Student: The target is a TetR regulatory protein from Lactobacillaceae: MGRKRNFNQNDIIDKMVQVFIMHGYEGTSLDDLVQATGLLRGSLYSAFGSKQGMFISSLENSLQQHADDDIVWQLLLVAMLELTSRSEAVRKIVKDWYETNSHEDIASELGHQLLAHSGIFEGEDNHGK
The starting nanobody is: QVQLVESGGALVQPGGSLRLSCAASGFTVYTARMRWYRQAPGKEREWVAGIYPFDSDTSYEDSVKGRFTISRDDARNTVYLQMNSLKPEDTAVYYCAASVKDENNPYLSKRYWGQGTQVTVSS

Predicted starting complex, target first:
Amino acid sequence: MGRKRNFNQNDIIDKMVQVFIMHGYEGTSLDDLVQATGLLRGSLYSAFGSKQGMFISSLENSLQQHADDDIVWQLLLVAMLELTSRSEAVRKIVKDWYETNSHEDIASELGHQLLAHSGIFEGEDNHGK
Amino acid sequence: QVQLVESGGALVQPGGSLRLSCAASGFTVYTARMRWYRQAPGKEREWVAGIYPFDSDTSYEDSVKGRFTISRDDARNTVYLQMNSLKPEDTAVYYCAASVKDENNPYLSKRYWGQGTQVTVSS
């Protein structure tokens, strides 16, 4: 059955991921998600349950489908900064991921991903050629 | 187009040394997260060492610390893995990997892999 859903859920999730990374969780409105995905509010709620459900689906899909991409690290930063302290569901997902990946230098990778996300090195790509 | 080409894999005796090279094209290694992985027969691929973009901070898997050194030559756009005090358990295909930011979406990166180079450590 590996067939995509009616609205190609992986494509919809990928668009939501980009919005959450760009605006953060609290900074993302439902209108932002509607605009990015092209789905009506009711369709988003029917598919994902809530804004937090949309984020959880985004995080879980990225961990499964995009494990090798920086996008996973960027979503983990959003989750850790905005949700793990007050959402048991998000905390469990992130904790399980952390324990599965504890053999990597996770703290150092998160720090470097934060530096990359910050944009403070913009214009330095000519450095040290 | 992004390409990674590893070289330097060879047959060596225990206690020997090798230097692996990963020549990159299509992006600047200074701006990418560069890593070495290895895969021994019948085992899962495992991370070995990495070097971060910009500040050149490095990290190593525990079993290679003190024996292996990752480095980057920005002028040659090449990453190296210096492997000293080689042991039979270091026998594997070694892969270079790069996480390169998408020019169209700065929040997205893609990982690229080289074809691998065989390192065999045997008496």
């Amino acid at each position: 059955m590996g067939r995509k859903r009616n609205f190609n859920q992986n494509d919809i999730i990928d668009k939501m991921v980009q919005v959450f990374i760009m605006h953060g969780y609290e900074g993302t409105s439902l209108d932002d998600l509607v605009q990015a995905t092209g789905l009506l509010r009711g369709s988003l709620y029917s598919a994902f349950g809530s804004k937090q459900g949309m984020f959880i689906s985004s995080l879980e899909n990225s961990l499964q489908q995009h494990a090798d991409d920086d996008i996973v690290w960027q979503l983990l930063l959003v989750a850790m900064l905005e949700l793990t302290s007050r959402s048991e569901a998000v905390r469990k997902i992130v904790k399980d991921w952390y324990e599965t990946n504890s053999h990597e230098d996770i703290a150092s990778e998160l720090g470097h991903q934060l530096l990359a996300h910050s944009g403070i090195f913009e214009g330095e790509d000519n450095h040290g050629k | 187009q992004v390409q990674l080409v590893e070289s330097g894999g060879a047959l060596v005796q225990p206690g020997g040394s090798l230097r692996l090279s990963c020549a990159a094209s299509g992006f600047t290694v200074y701006t990418a997260r560069m890593r070495w992985y290895r895969q021994a027969p019948g085992k899962e691929r495992e991370w070995v060492a990495g070097i971060y973009p910009f500040d050149s901070d490095t990290s190593y898997e525990d079993s290679v610390k003190g024996r292996f050194t990752i480095s980057r030559d920005d002028a040659r756009n090449t990453v190296y893995l210096q492997m000293n005090s080689l042991k039979p358990e270091d026998t594997a295909v070694y892969y270079c990997a790069a996480s390169v930011k998408d020019e169209n979406n700065p929040y997205l990166s893609k990982r690229y892999w080289g074809q691998g180079t065989q390192v065999t450590v045997s008496s």
What is the site like?

Tutor: It spans helices and loops, mixing acidic residues such as D69, D70 and E109 with hydrophobic ones such as I21, M22 and F121. Numbering is sequential along each chain. All structures and binding effects here are computed, not measured.

Student: Would the nanobody bind better or worse after Y52->R + Y107->W?

Tutor: Worse, by prediction, so the start remains the running best. With or without these CDR2 and CDR3 mutations, the binder has no reliable placement, so contacts cannot explain it.

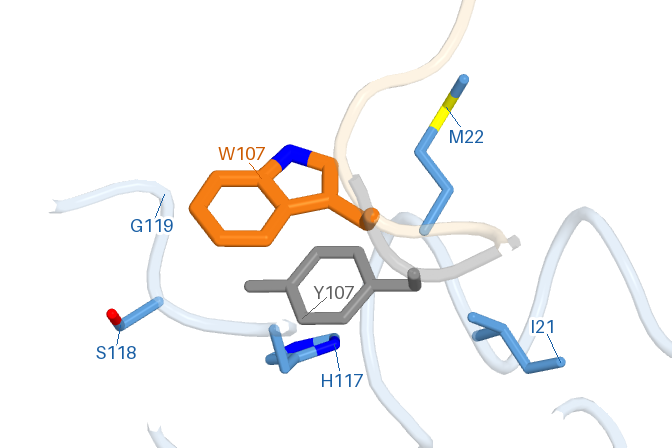
Y107->W near target I21, M22 and H117, with the old binder overlaid on the new pose (old side chain gray, new orange, target blue). Dashes in these pictures mark polar contacts in a single prediction; the text goes by what most predictions agree on, which may be fewer bonds.

Student: Before I order P106->K, does it hurt binding?

Tutor: No, it is predicted to help, and it is kept. The binder now has a credible pose, with this CDR3 lysine forming a salt bridge to target E122. Removing proline may also free the loop.

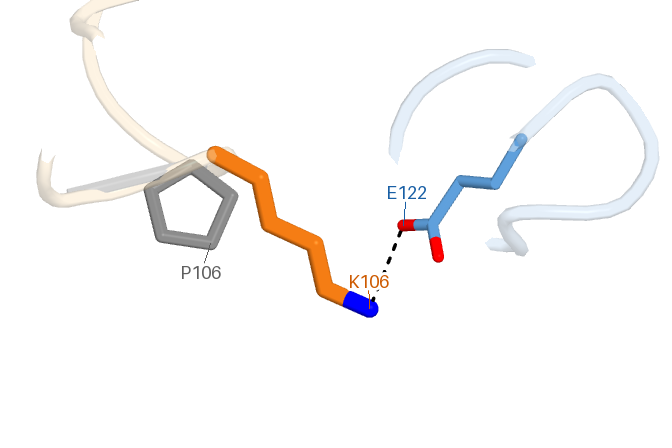
P106->K beside target E122.

Student: Does Y52->S + F54->Y bind more tightly or more loosely than the running best?

Tutor: Far more loosely, in the model. Beforehand, binder Y52 hydrogen-bonds to target E109 and lies against H112, while binder F54 meets target F121. Afterwards the pose is uncertain, perhaps because serine cannot replace a ring's surface.

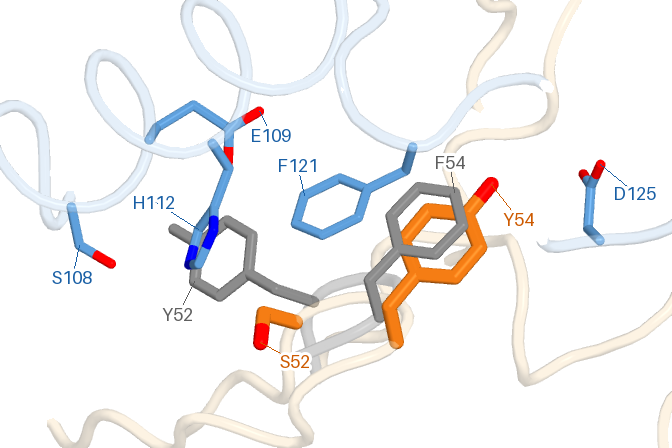
Y52->S + F54->Y near target E109, H112 and F121.

Student: Does Y52->F sacrifice binding strength?

Tutor: No, predicted strength is preserved, though the mutation is not adopted. Phenylalanine loses the hydrogen bond but rests on target S108, E109 and H112, suggesting the ring matters more than the hydroxyl. Binder R35, S99 and R111 also gain polar contacts with target D70.

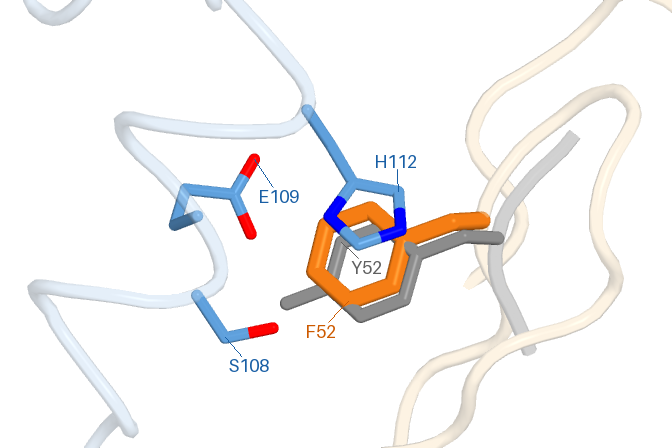
Y52->F beside target S108, E109 and H112.

Student: Is binding better or worse after Y52->F + F54->Y?

Tutor: Neither; it is expected to be similar, so the running best stands. Both rings keep their target partners. New links from binder Y30 to target E124 and binder R35 to target D70 bring no evident benefit.

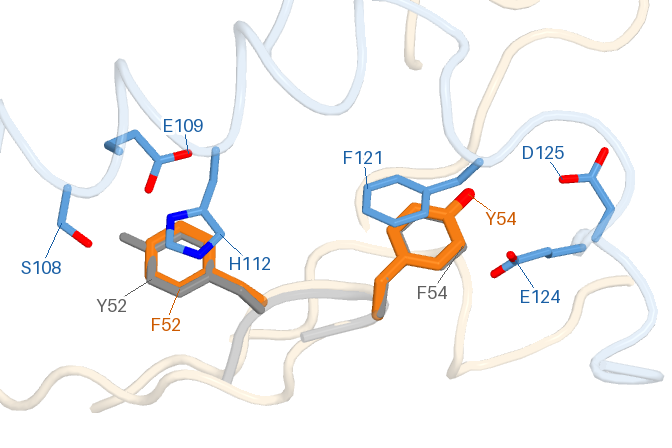
Y52->F + F54->Y near target E109, H112 and F121.

Student: Does K106->R + Y107->I hurt binding?

Tutor: No, it is modelled as essentially neutral, and is set aside. Arginine touches target E122 without the salt bridge. Isoleucine covers target I21, M22 and H117 as tyrosine does, adding Q74, so this patch seems to accept another hydrophobic shape.

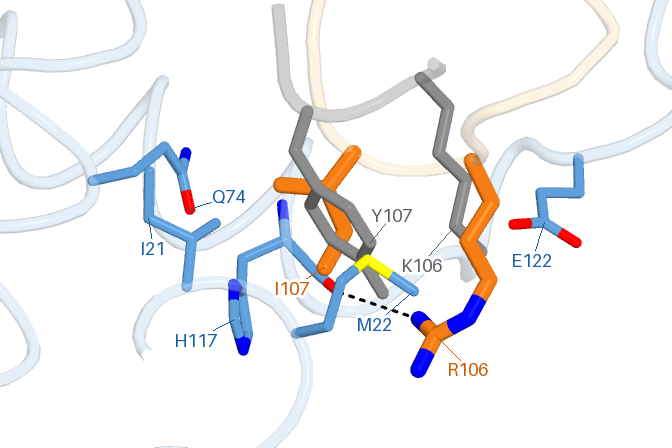
K106->R + Y107->I near target I21, M22, H117 and E122.

Student: Is D57->S + K101->L tighter or looser than the running best?

Tutor: Neither, by prediction, and it is not kept. In CDR2, serine gives up aspartate's hydrogen bond to target H112, while CDR3 position 101 only grazes target A116 either way. The pose shifts, losing contacts with target E122, I21 and I71 but gaining others with D70, which may compensate.

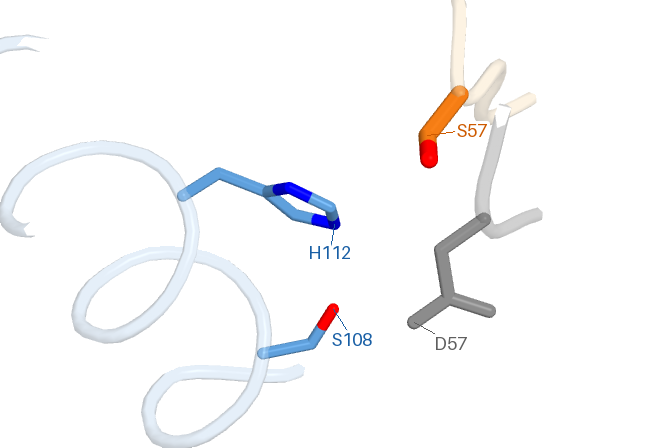
D57->S beside target S108 and H112.

Student: Does F54->Y alone sacrifice strength?

Tutor: No, computed strength holds, and the running best is unchanged. Either ring sits against target F121. That points to serine as the likely problem in Y52->S + F54->Y.

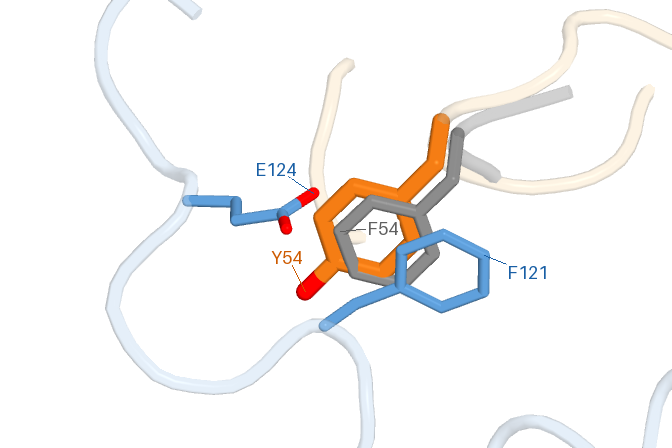
F54->Y beside target F121 and E124.

Student: Would binding be better or worse after K106->N + S109->K?

Tutor: Far worse, the prediction says. In the running best, binder K106 pairs with target E122, and binder S109 lies against target D70. The variant cannot be placed reliably. Losing the charge pair or crowding position 109 could be responsible.

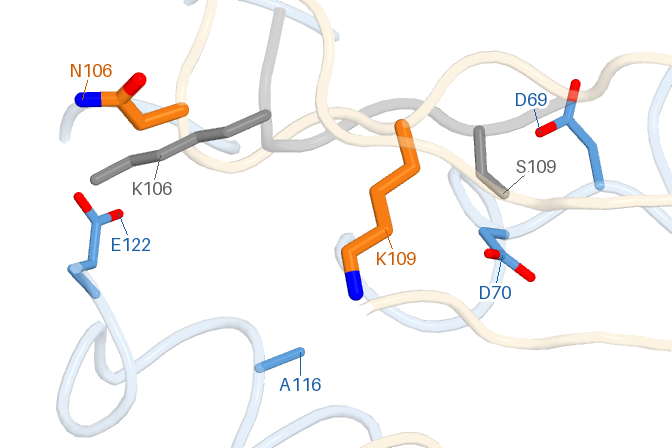
K106->N + S109->K near target D69, D70 and E122.

Student: Before I order Y30->I + Y52->R, does it hurt?

Tutor: Yes, predicted binding suffers greatly, and no dependable pose remains. The CDR1 ring against target H127 and the CDR2 ring against target E109 and H112 both disappear. Both variants with R52 fare poorly despite the acidic site, although neither isolates it.

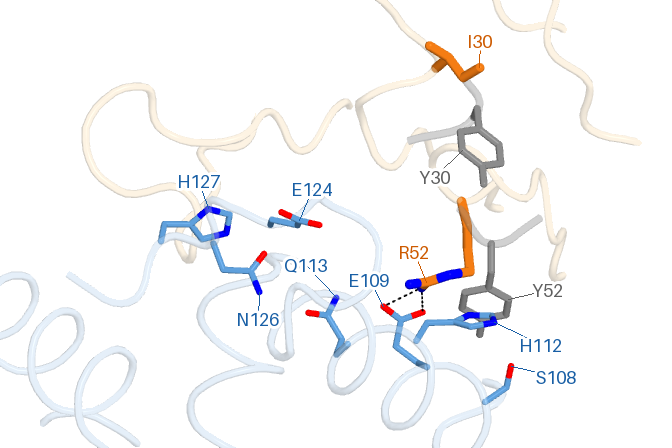
Y30->I + Y52->R near target E109, H112 and H127.

Student: Does Y52->F + L108->S bind more tightly or more loosely?

Tutor: Far more tightly, by prediction, making it the running best. In CDR3, leucine's contact with target I71 gives way to serine's hydrogen bond with D69. The backbone of binder S109 also bonds to D69, and framework W47 meets target H103. Since Y52->F alone is neutral, L108->S probably drives the gain, possibly helped by the pairing.

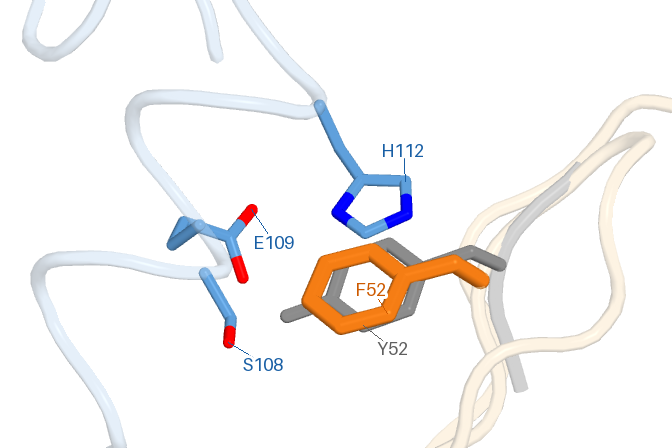
Y52->F with target S108, E109 and H112.

Student: Does Y30->R + F52->Y sacrifice strength?

Tutor: No, modelled strength is preserved, but neither mutation is kept. Arginine trades tyrosine's hydrogen bond to target E124 for a salt bridge and leaves H127. The restored hydroxyl at 52 comes with hydrogen bonds to target S108 and E109, while binder W47 loses target H103 and E104. These changes may cancel.

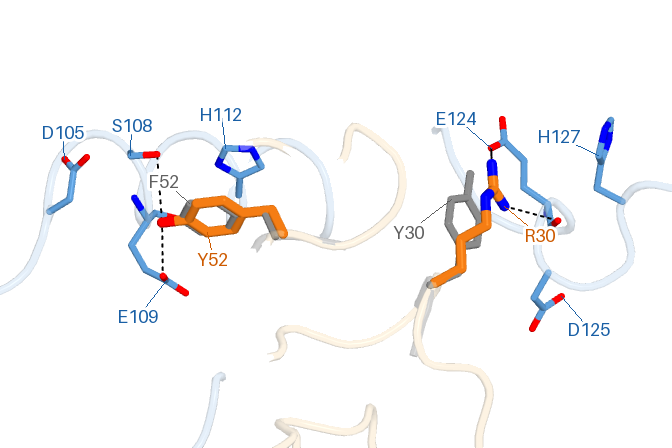
Y30->R + F52->Y near target S108, E109, E124 and H127.

Student: Would the binder do better or worse with S108->N?

Tutor: Far worse, according to the model. Asparagine bonds to the backbone of target I71 instead of to D69, and binder Y107 and S109 lose hydrogen bonds along target D69 to I71. The larger side chain seems to disturb the loop's fit.

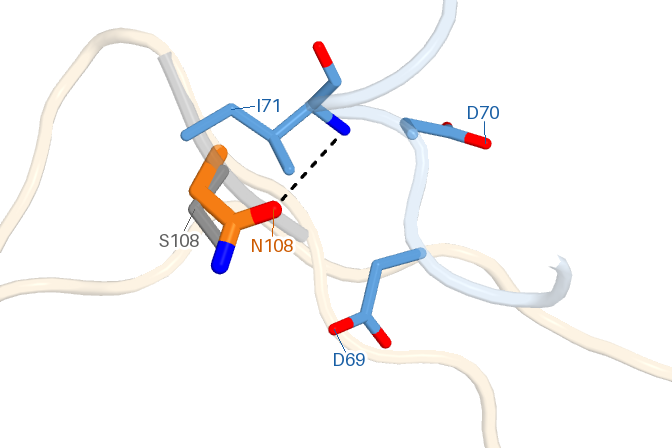
S108->N beside target D69, D70 and I71.

Student: Does S109->T hurt binding?

Tutor: No, it is predicted to be essentially neutral, and serine stays. Threonine drops a hydrogen bond to the side chain of target D70 but retains the backbone-mediated bonds with D69 and D70, which may matter more.

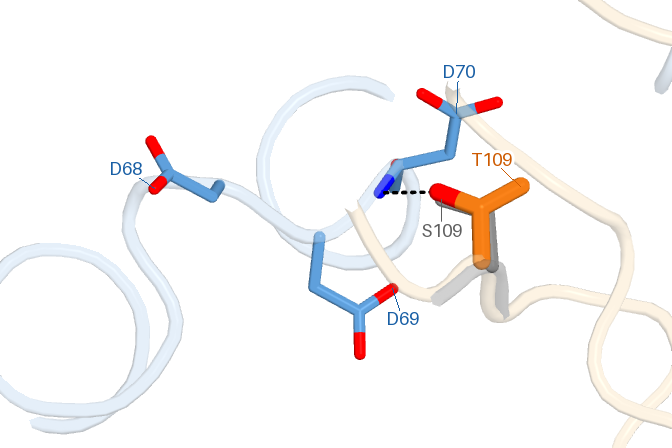
S109->T beside target D68, D69 and D70.

Student: Is F54->Y + N105->K tighter or looser than the running best?

Tutor: Tighter, by prediction, and both are kept. Tyrosine still meets target F121, adding contact with E124 and a hydrogen bond to D125. In CDR3, lysine merely brushes target D14 and Q18, and the backbone of binder K106 replaces asparagine as Q18's hydrogen-bond partner. Binder S108 loses its bond to target D69. F54->Y is neutral on an earlier background and N105->K never appears alone, so the credit is unresolved.

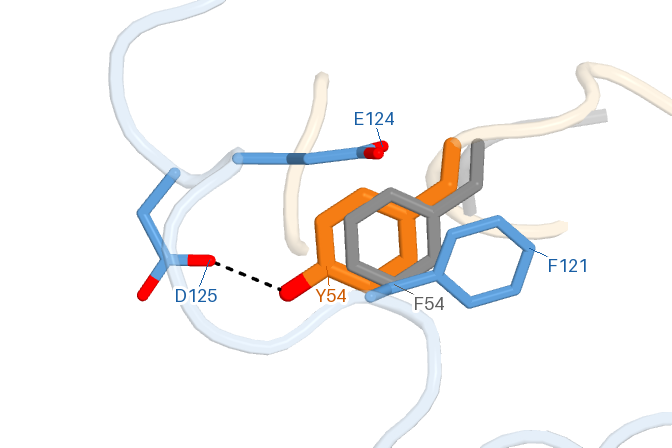
F54->Y beside target F121, E124 and D125.

Student: Which design is best overall?

Tutor: The one carrying Y52->F + F54->Y + N105->K + P106->K + L108->S, with a confident interface and far better predicted binding than the start: QVQLVESGGALVQPGGSLRLSCAASGFTVYTARMRWYRQAPGKEREWVAGIFPYDSDTSYEDSVKGRFTISRDDARNTVYLQMNSLKPEDTAVYYCAASVKDENKKYSSKRYWGQGTQVTVSS

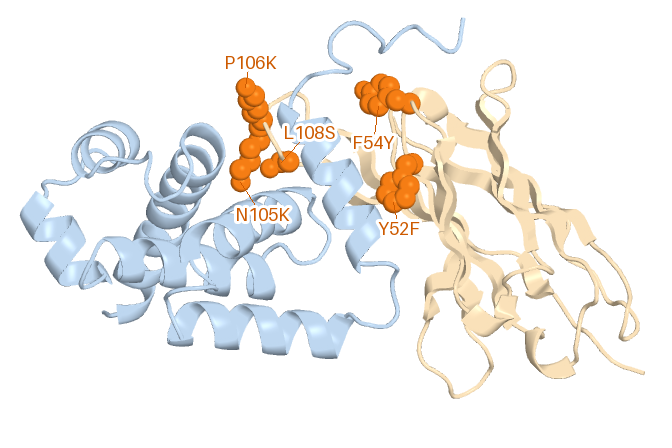
The final complex, target pale blue and binder pale orange, with side chains that differ from the start as orange spheres.

Student: What does this target want from a binder?

Tutor: The predictions favor aromatic rings in CDR2: position 52 against target E109 and H112, and 54 against target F121. Binder R33 and R35 supply positive partners for target E109.

In CDR3, they favor lysine over proline at 106, although its final contact is through the backbone, and a large hydrophobic residue at 107 against target I21, M22 and H117. Small hydroxyl-bearing residues at 108 and 109 appear to let the loop hydrogen-bond along target D69 to I71.

They disfavor asparagine at binder 108 and, on evidence from paired mutations only, removing the ring at 52 or placing lysine at 109. Even on this acidic surface, added positive charge seems useful only where it fits.